# Side-chain substitutions in a nanobody against a Streptomyces integration host factor-like protein

A lysine stands out on one helix of the target, with two acidic side chains of the nanobody reaching toward it and an arginine close by. Beside it lies a patch of leucines and alanines shared between two helices. The target is the integration host factor-like helix-two turn-helix domain-containing protein from Streptomyces.

Target sequence: MGPMKKIPGQRSPVECARALDQALEAQRARTALVRAIKNGEVDCVQALERAARDALAGDMLAKDFLLALPGVGPAQTAKLMTKLGLSDTRRLRSLAPVQRELIGAAVRS

Starting nanobody: QLQLVESGGGLVQAGGSMRLSCAASRNVEFLLMGWHRQAPGKQRELVAKIVLDFKNYADSVKGRFTISRDNTKNTVYLQMNSLKVEDTAVYYCAARDPSLQRAYWGQGTQVTVSS

Here is the predicted structure of the unmutated complex.
Amino acid sequence: MGPMKKIPGQRSPVECARALDQALEAQRARTALVRAIKNGEVDCVQALERAARDALAGDMLAKDFLLALPGVGPAQTAKLMTKLGLSDTRRLRSLAPVQRELIGAAVRS
Amino acid sequence: QLQLVESGGGLVQAGGSMRLSCAASRNVEFLLMGWHRQAPGKQRELVAKIVLDFKNYADSVKGRFTISRDNTKNTVYLQMNSLKVEDTAVYYCAARDPSLQRAYWGQGTQVTVSS
Repeated sequence: MGPMKKIPGQRSPVECARALDQALEAQRARTALVRAIKNGEVDCVQALERAARDALAGDMLAKDFLLALPGVGPAQTAKLMTKLGLSDTRRLRSLAPVQRELIGAAVRS
Repeated sequence: QLQLVESGGGLVQAGGSMRLSCAASRNVEFLLMGWHRQAPGKQRELVAKIVLDFKNYADSVKGRFTISRDNTKNTVYLQMNSLKVEDTAVYYCAARDPSLQRAYWGQGTQVTVSS
């Protein structure tokens, strides 16, 4: 059985499998980070620093991250997003260092 | 670089109210602002802080004190209600600029609560 001929512009079966694996890995990374925050294993500042260094954690939406923080609900998340000028599509890796510091200070009790 | 000036202190009867003001020399919206106090013979302690309108209070003042901010006047306030003799202290305004990792302090204003 010979190799399958690649059609220009179409993703091969191997490329599709790789894309799925990458998506699952990203989902697992985000789930692990959320679990660590909820369990108290990682605080907000540590999580934001990880997201700045880690492409998978950094791809998490800022909105989803804020909603995962203990004691931060939808109203507080909306307030933070508005005050910092963050759109619903903003990723953690795109946060400026000042924005990370302000989030950490605001939610720390 | 950042100057903080407290005002509004003075003498008040126990059970009374007082509002402190902290005027800043520049915009305070994105600063970590707070009030601290130091009673005679005691260490300075955090009373209240405000960050992006998120407010936190020491347990000893919860329900009695309220911190607020007016960005148009570059001013932070501490509304103190139901004052007790143990609230007698010098109250200091503090700010931290997260971009500079630097803290700034006012000169303080005396609050004296008489029984």

All structures and binding effects here are computed, not measured at the bench. Residues are numbered sequentially along each chain, without an antibody numbering scheme.

That lysine is target K83, initially salt-bridged to binder E29 and D53, with framework R69 nearby. CDR2 covers much of the neighboring patch, while CDR3 reaches target V98, E101 and L102. Each candidate is built on the best design so far, the parent, and compared with it.

## F54->N and N56->M

In CDR2, binder F54 rests against target Q76, K79, L80 and A106, while binder N56 grazes target R108 and S109. With F54->N and N56->M, predicted binding comes out far weaker than for the parent. No reliable pose emerges. Trading a broad ring for a small amide may uncover the nonpolar patch, but the two substitutions cannot be separated.

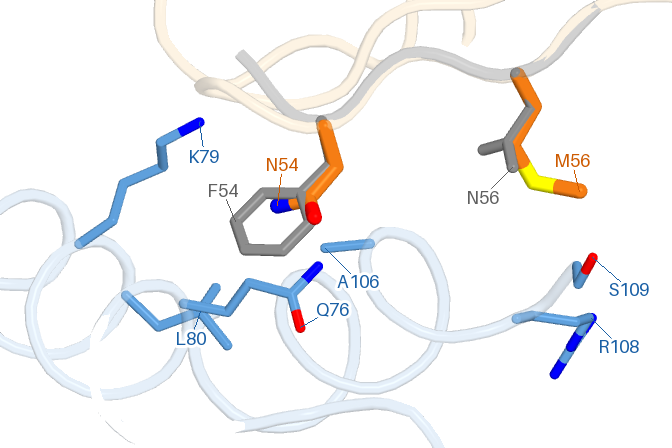
F54->N and N56->M on the parent's pose, with old side chains gray, new ones orange, and target Q76, K79, L80, A106, R108 and S109 blue. Throughout, dashed lines are the polar contacts of just the one model drawn; the discussion ignores those that don't recur across predictions.

## P98->K

Binder P98, in CDR3, lies against target V98, E101 and L102. The prediction flags P98->K as probably looser than the parent, and leaves its placement uncertain. Although lysine could in principle pair with target E101, its charge likely suits the surrounding nonpolar surface poorly.

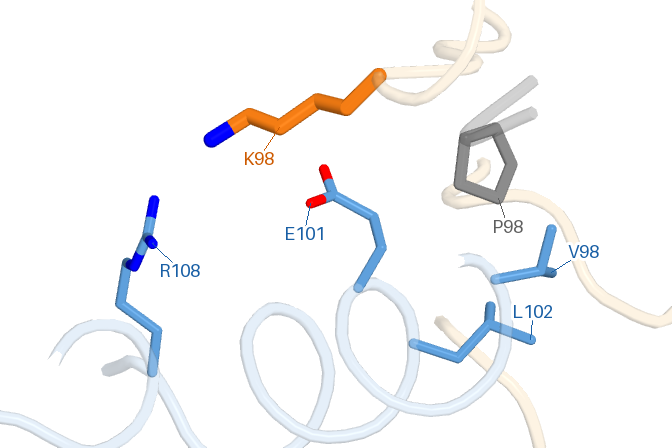
P98->K on the parent's pose, near target V98, E101, L102 and R108.

## L32->K and N56->S

Binder L32, in CDR1, touches target A105, and binder N56 skims the target's last two residues. Set against the parent, L32->K with N56->S is predicted to bind far worse. The complex is not well defined. A charge near the helix face could be costly, though either substitution might contribute.

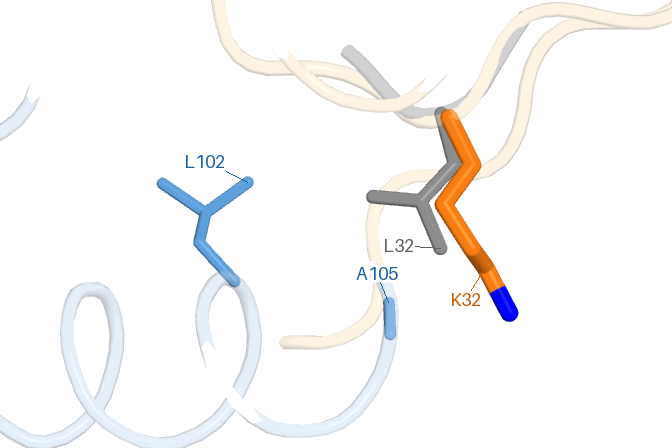
L32->K on the parent's pose, beside target L102 and A105.

## K55->T and N56->S

Binder K55 has no lasting contact with the target, and its neighbor N56 only brushes target R108 and S109. For K55->T with N56->S, the predicted change in binding is an increase, and both are carried forward.

T55 also stays clear of the target, while S56 settles against target S109. The shorter side chain may fit the chain end better, but removing the lysine could matter too. Since serine is acceptable here, L32->K becomes the likelier cause of the previous loss.

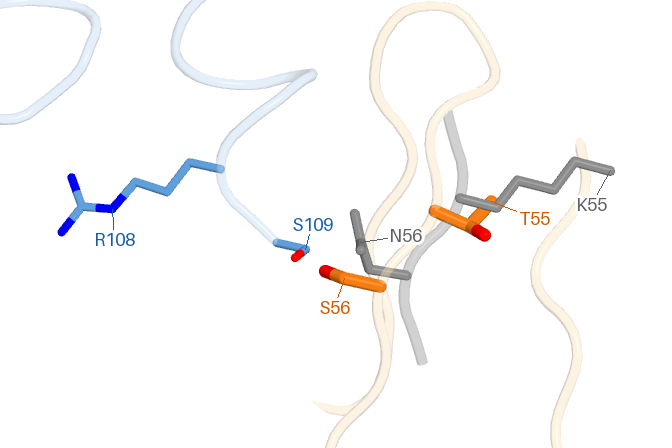
N56->S and K55->T, with target R108 and S109.

## F54->T

The ring of binder F54 spans target Q76, K79, L80 and A106. Predicted binding with F54->T worsens sharply, and no dependable pose is found. Threonine is short and branched, so it probably cannot reach across both helices as phenylalanine does.

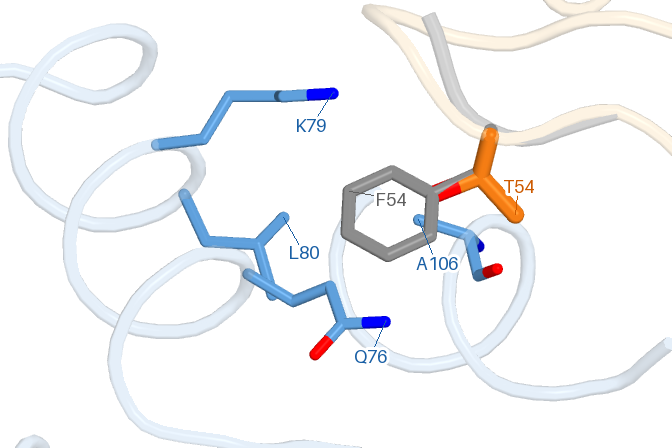
F54->T on the parent's pose, facing target Q76, K79, L80 and A106.

## S99->L

Binder S99, in CDR3, makes glancing contact with target V98. With S99->L, modelled binding comes out much weaker than for the parent.

The leucine does meet target P97 and V98, but binder R96 loses its salt bridge to target E101, and binder P98 leaves target V98. The like-charge approach of binder R69 to target K83 also disappears. The extra bulk may shift how the nanobody sits, so a new local contact need not be a net gain.

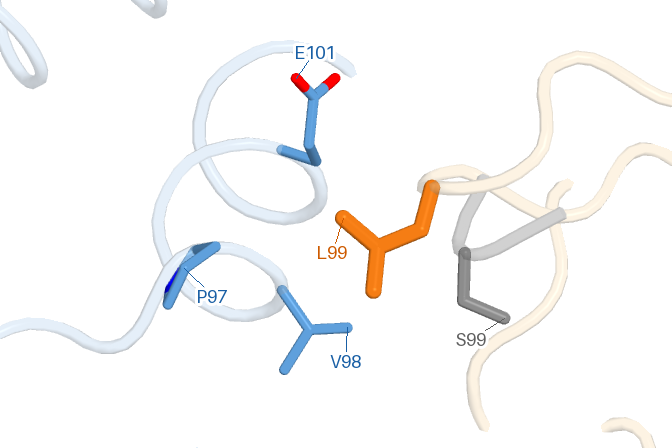
S99->L, with the parent laid onto the new pose, near target P97, V98 and E101.

## P98->F

Binder P98 offers its small ring to target V98, E101 and L102. The prediction marks P98->F as probably tighter than the parent, and this candidate becomes the new parent.

F98 lies across target E101, L102 and A105. Binder K49 gains a hydrogen bond to the backbone of target A105, while binder L32 loses contact with that alanine and binder R96 gives up its salt bridge to target E101. Broader nonpolar coverage and the new hydrogen bond plausibly outweigh those losses.

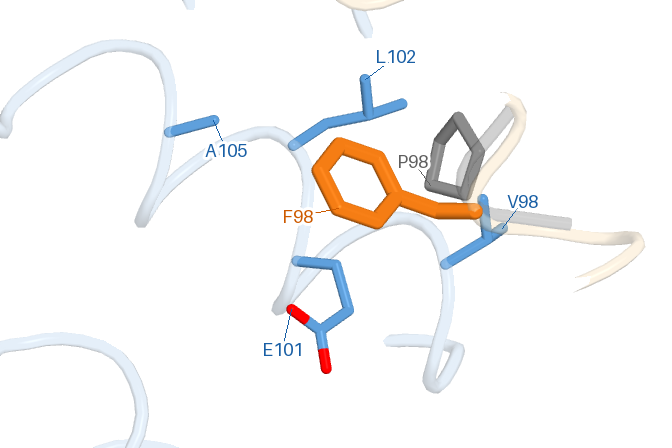
P98->F, with target V98, E101, L102 and A105.

## F54->Y

Binder F54 still sits among target Q76, K79, L80 and A106. Compared with the parent, F54->Y is computed to bind far worse, with no trustworthy pose. Tyrosine adds only a hydroxyl, which suggests that the tip of the ring has little spare room or no suitable hydrogen-bond partner.

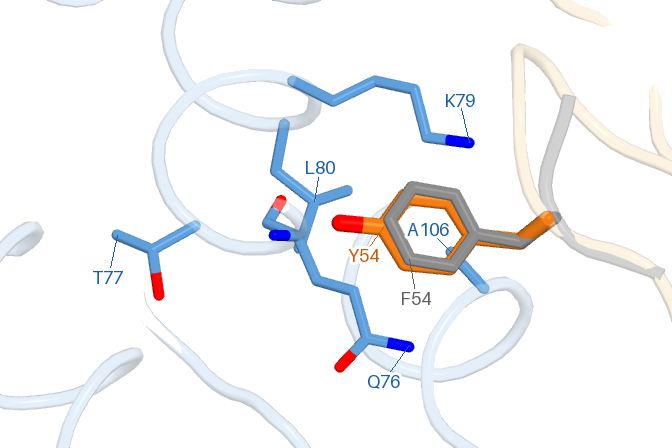
F54->Y on the parent's pose, among target Q76, T77, K79, L80 and A106.

## F98->N

Binder F98 covers target E101, L102 and A105. The expected change in binding for F98->N is a large decrease, and the nanobody cannot be placed with confidence. A short, polar amide is probably a poor replacement for a ring lying over leucine and alanine.

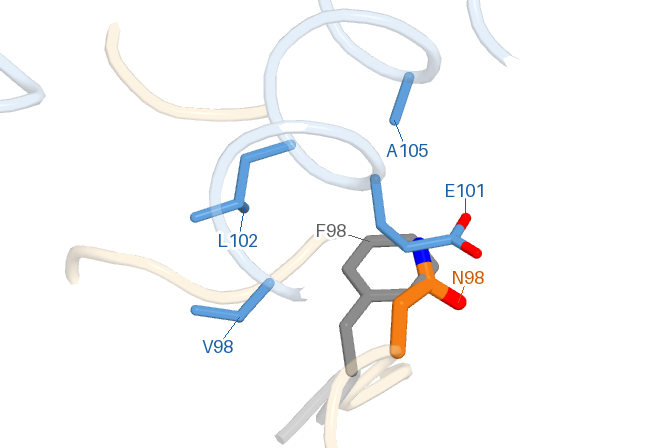
F98->N on the parent's pose, beside target V98, E101, L102 and A105.

## V51->W

Binder V51, in CDR2, nestles against target A105 and A106. Predicted binding with V51->W worsens greatly, and no clear arrangement emerges. Alanines let a partner approach close to the helix backbone, so a space that fits valine is probably too shallow for an indole.

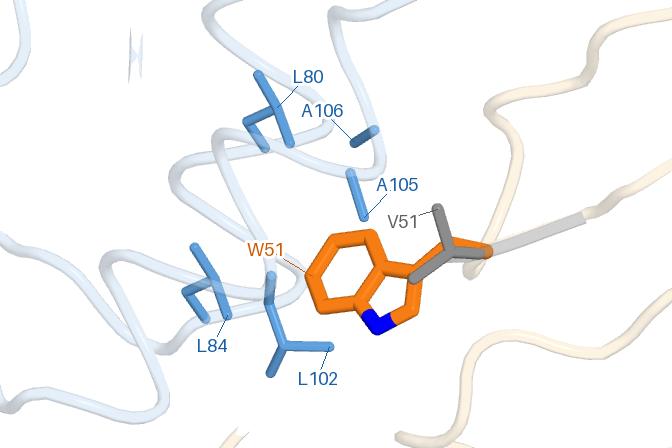
V51->W on the parent's pose, near target L80, L84, L102, A105 and A106.

## F54->G

Binder F54 links target Q76, K79 and L80 on one helix to A106 on the other. With F54->G, computed binding comes out far weaker than for the parent, and the pose is unresolved. Deleting the side chain likely leaves a cavity and may also make CDR2 more flexible.

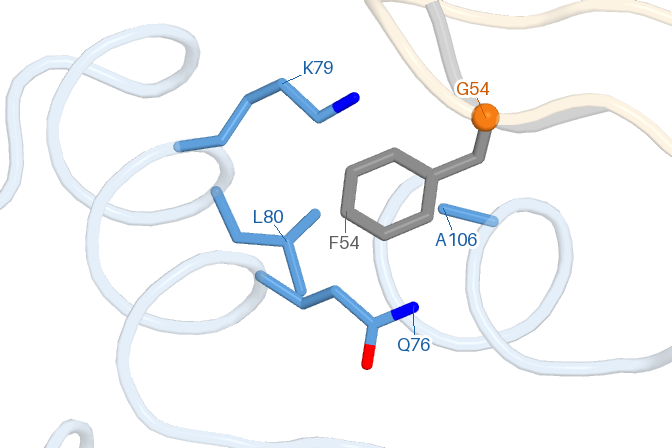
F54->G on the parent's pose, opposite target Q76, K79, L80 and A106.

## L32->K

In this parent, binder L32 no longer touches the target consistently. The prediction flags L32->K as probably far looser than the parent, without a settled pose.

Direct contacts do not explain this. Lysine might disturb the nanobody's own loop packing or bring positive charge too near target R108. Either way, the substitution is now seen to be unfavorable without an accompanying change.

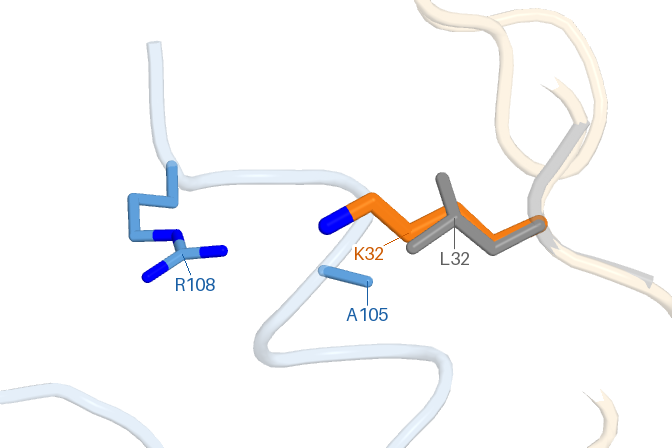
L32->K on the parent's pose, with target A105 and R108.

## F54->W

Binder F54 presents a single ring to target Q76, K79, L80 and A106. Against the parent, F54->W is predicted to bind much worse, and its contacts cannot be assigned reliably. Aromatic character alone seems insufficient, presumably because the larger indole does not match the space.

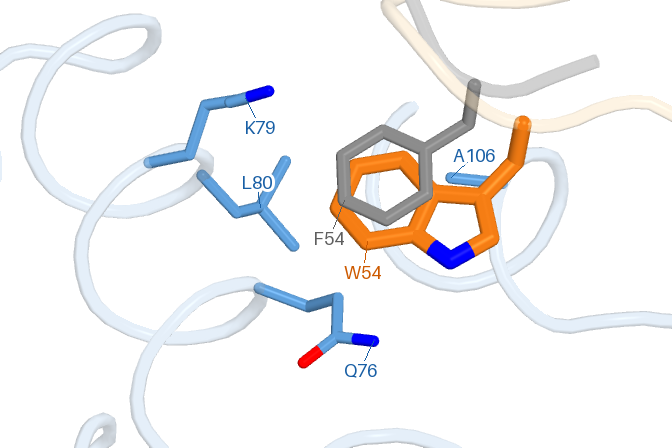
F54->W, with target Q76, K79, L80 and A106.

## L52->E and F54->L

Binder L52 leans on target K83 and L84, next to the patch under binder F54. For L52->E with F54->L, the modelled change in binding is a steep decrease. No convincing complex forms. Glutamate might pair with target K83 but would sit poorly against L84, and leucine lacks the ring's flat face. Their shares of the loss are unknown.

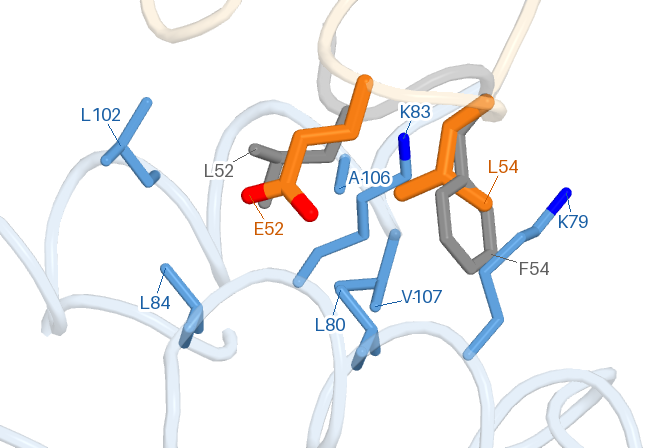
F54->L and L52->E on the parent's pose, near target K79, L80, K83, L84 and A106.

## S99->L beside F98

Binder S99, now next to a phenylalanine, still just grazes target V98. Predicted binding with S99->L worsens markedly.

L99 contacts target V98, and this time no other contacts are lost, so they offer no explanation. Binder R96 has already lost its salt bridge in this parent, so breaking it cannot account for both results. Serine may simply suit the loop's conformation better.

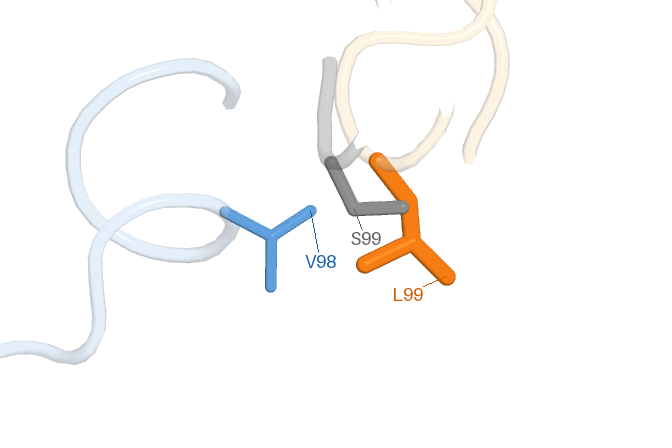
S99->L beside target V98.

## F54->S and S56->E

Binder F54 contacts target Q76, K79, L80 and A106, and binder S56 meets target S109. With F54->S and S56->E, predicted binding comes out far weaker than for the parent, and the docking is uncertain. Given the single substitutions at 54, losing the ring could be enough, so we learn little about glutamate at 56.

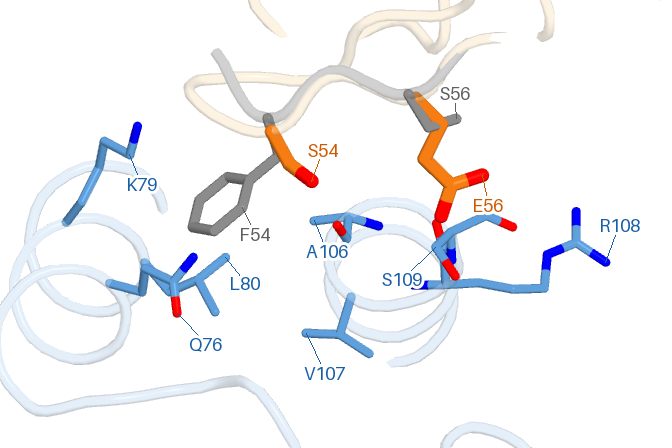
F54->S and S56->E on the parent's pose, with target Q76, K79, L80, A106, R108 and S109.

## F54->N and F98->I

Binder F54 sits by target L80 and A106, and binder F98 by target E101, L102 and A105. The prediction marks F54->N with F98->I as probably much looser than the parent, and gives no firm pose. Removing both rings likely strips away much of the nonpolar contact, though isoleucine at 98 cannot be judged separately.

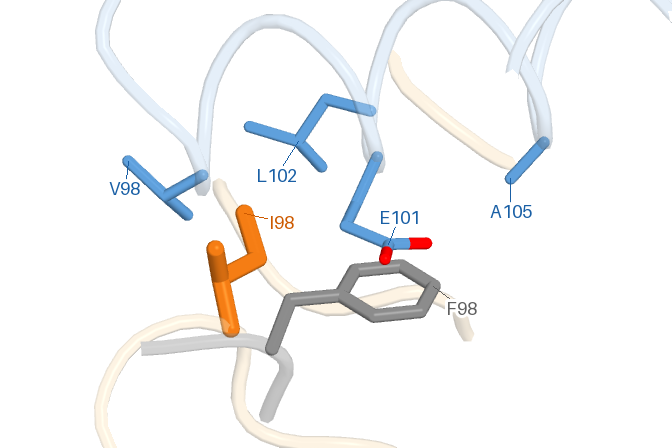
F98->I on the parent's pose, facing target V98, E101, L102 and A105.

## L52->Q and F98->H

Binder L52 touches target K83 and L84, while binder F98 lies along target E101, L102 and A105. Relative to the parent, L52->Q with F98->H is expected to bind far worse. The geometry is undetermined. Both substitutions keep roughly similar bulk while adding polarity, which suggests that nonpolar character matters in at least one of these places.

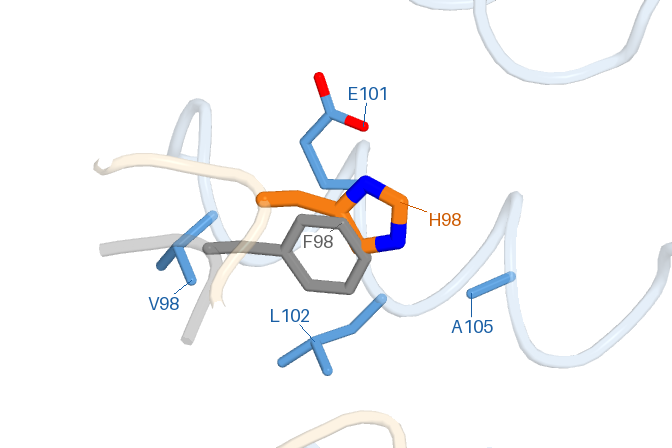
F98->H on the parent's pose, near target V98, E101, L102 and A105.

## D53->S

Binder D53 forms a salt bridge with target K83 and a backbone hydrogen bond with target K79. The computed change in binding for D53->S is a large decrease, with no secure placement. Serine cannot supply the charge, and its absence may leave the repulsion between target K83 and binder R69 less well offset.

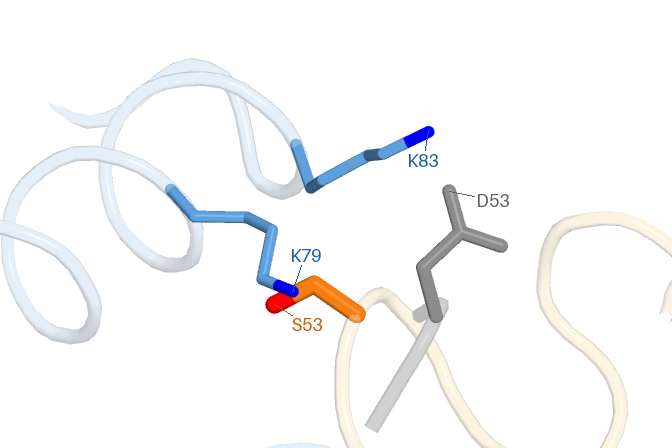
D53->S on the parent's pose, beside target K79 and K83.

## The resulting design

The best design is the candidate that introduced P98->F, which also carries K55->T and N56->S. It is predicted to bind far better than the starting nanobody, with moderate confidence in the modelled interface.

Final nanobody: QLQLVESGGGLVQAGGSMRLSCAASRNVEFLLMGWHRQAPGKQRELVAKIVLDFTSYADSVKGRFTISRDNTKNTVYLQMNSLKVEDTAVYYCAARDFSLQRAYWGQGTQVTVSS

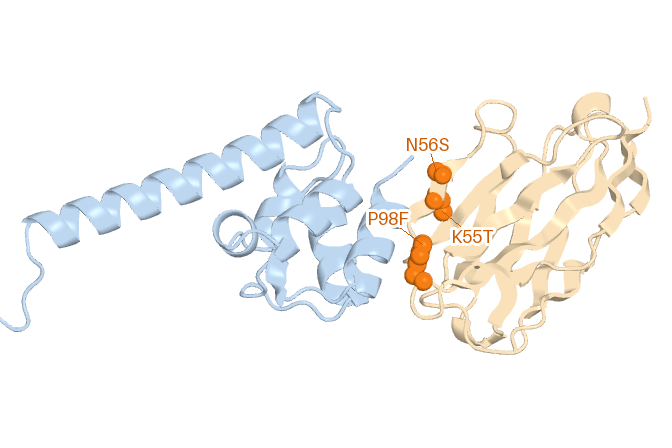
The final complex, with the target pale blue, the binder pale orange, and the side chains from K55->T, N56->S and P98->F as orange spheres.

## What this target wants from a binder

The predictions favor a closely fitted nonpolar center built on CDR2. Binder F54 lies against target Q76, K79, L80 and A106, and smaller, larger and hydroxyl-bearing replacements all fare far worse. Binder V51 suits target A105 and A106, where tryptophan seems too large. Binder L52 covers target K83 and L84, though it is only ever changed alongside another position. In CDR3, phenylalanine at 98 is preferred to proline, lysine or asparagine over target E101, L102 and A105.

Around that center, the models favor an acidic side chain at binder 53 to meet target K83. They place binder K49 in hydrogen bonds with the backbone of target A105 and R108, and prefer binder T55 and S56 as a pair, with the serine against target S109.

The predictions argue against lysine at binder 32 and leucine at binder 99, even though the residues they replace hardly touch the target in the final design. They favor keeping leucine at 32 and serine at 99, and matching the shape of the nonpolar patch over simply adding hydrophobic bulk.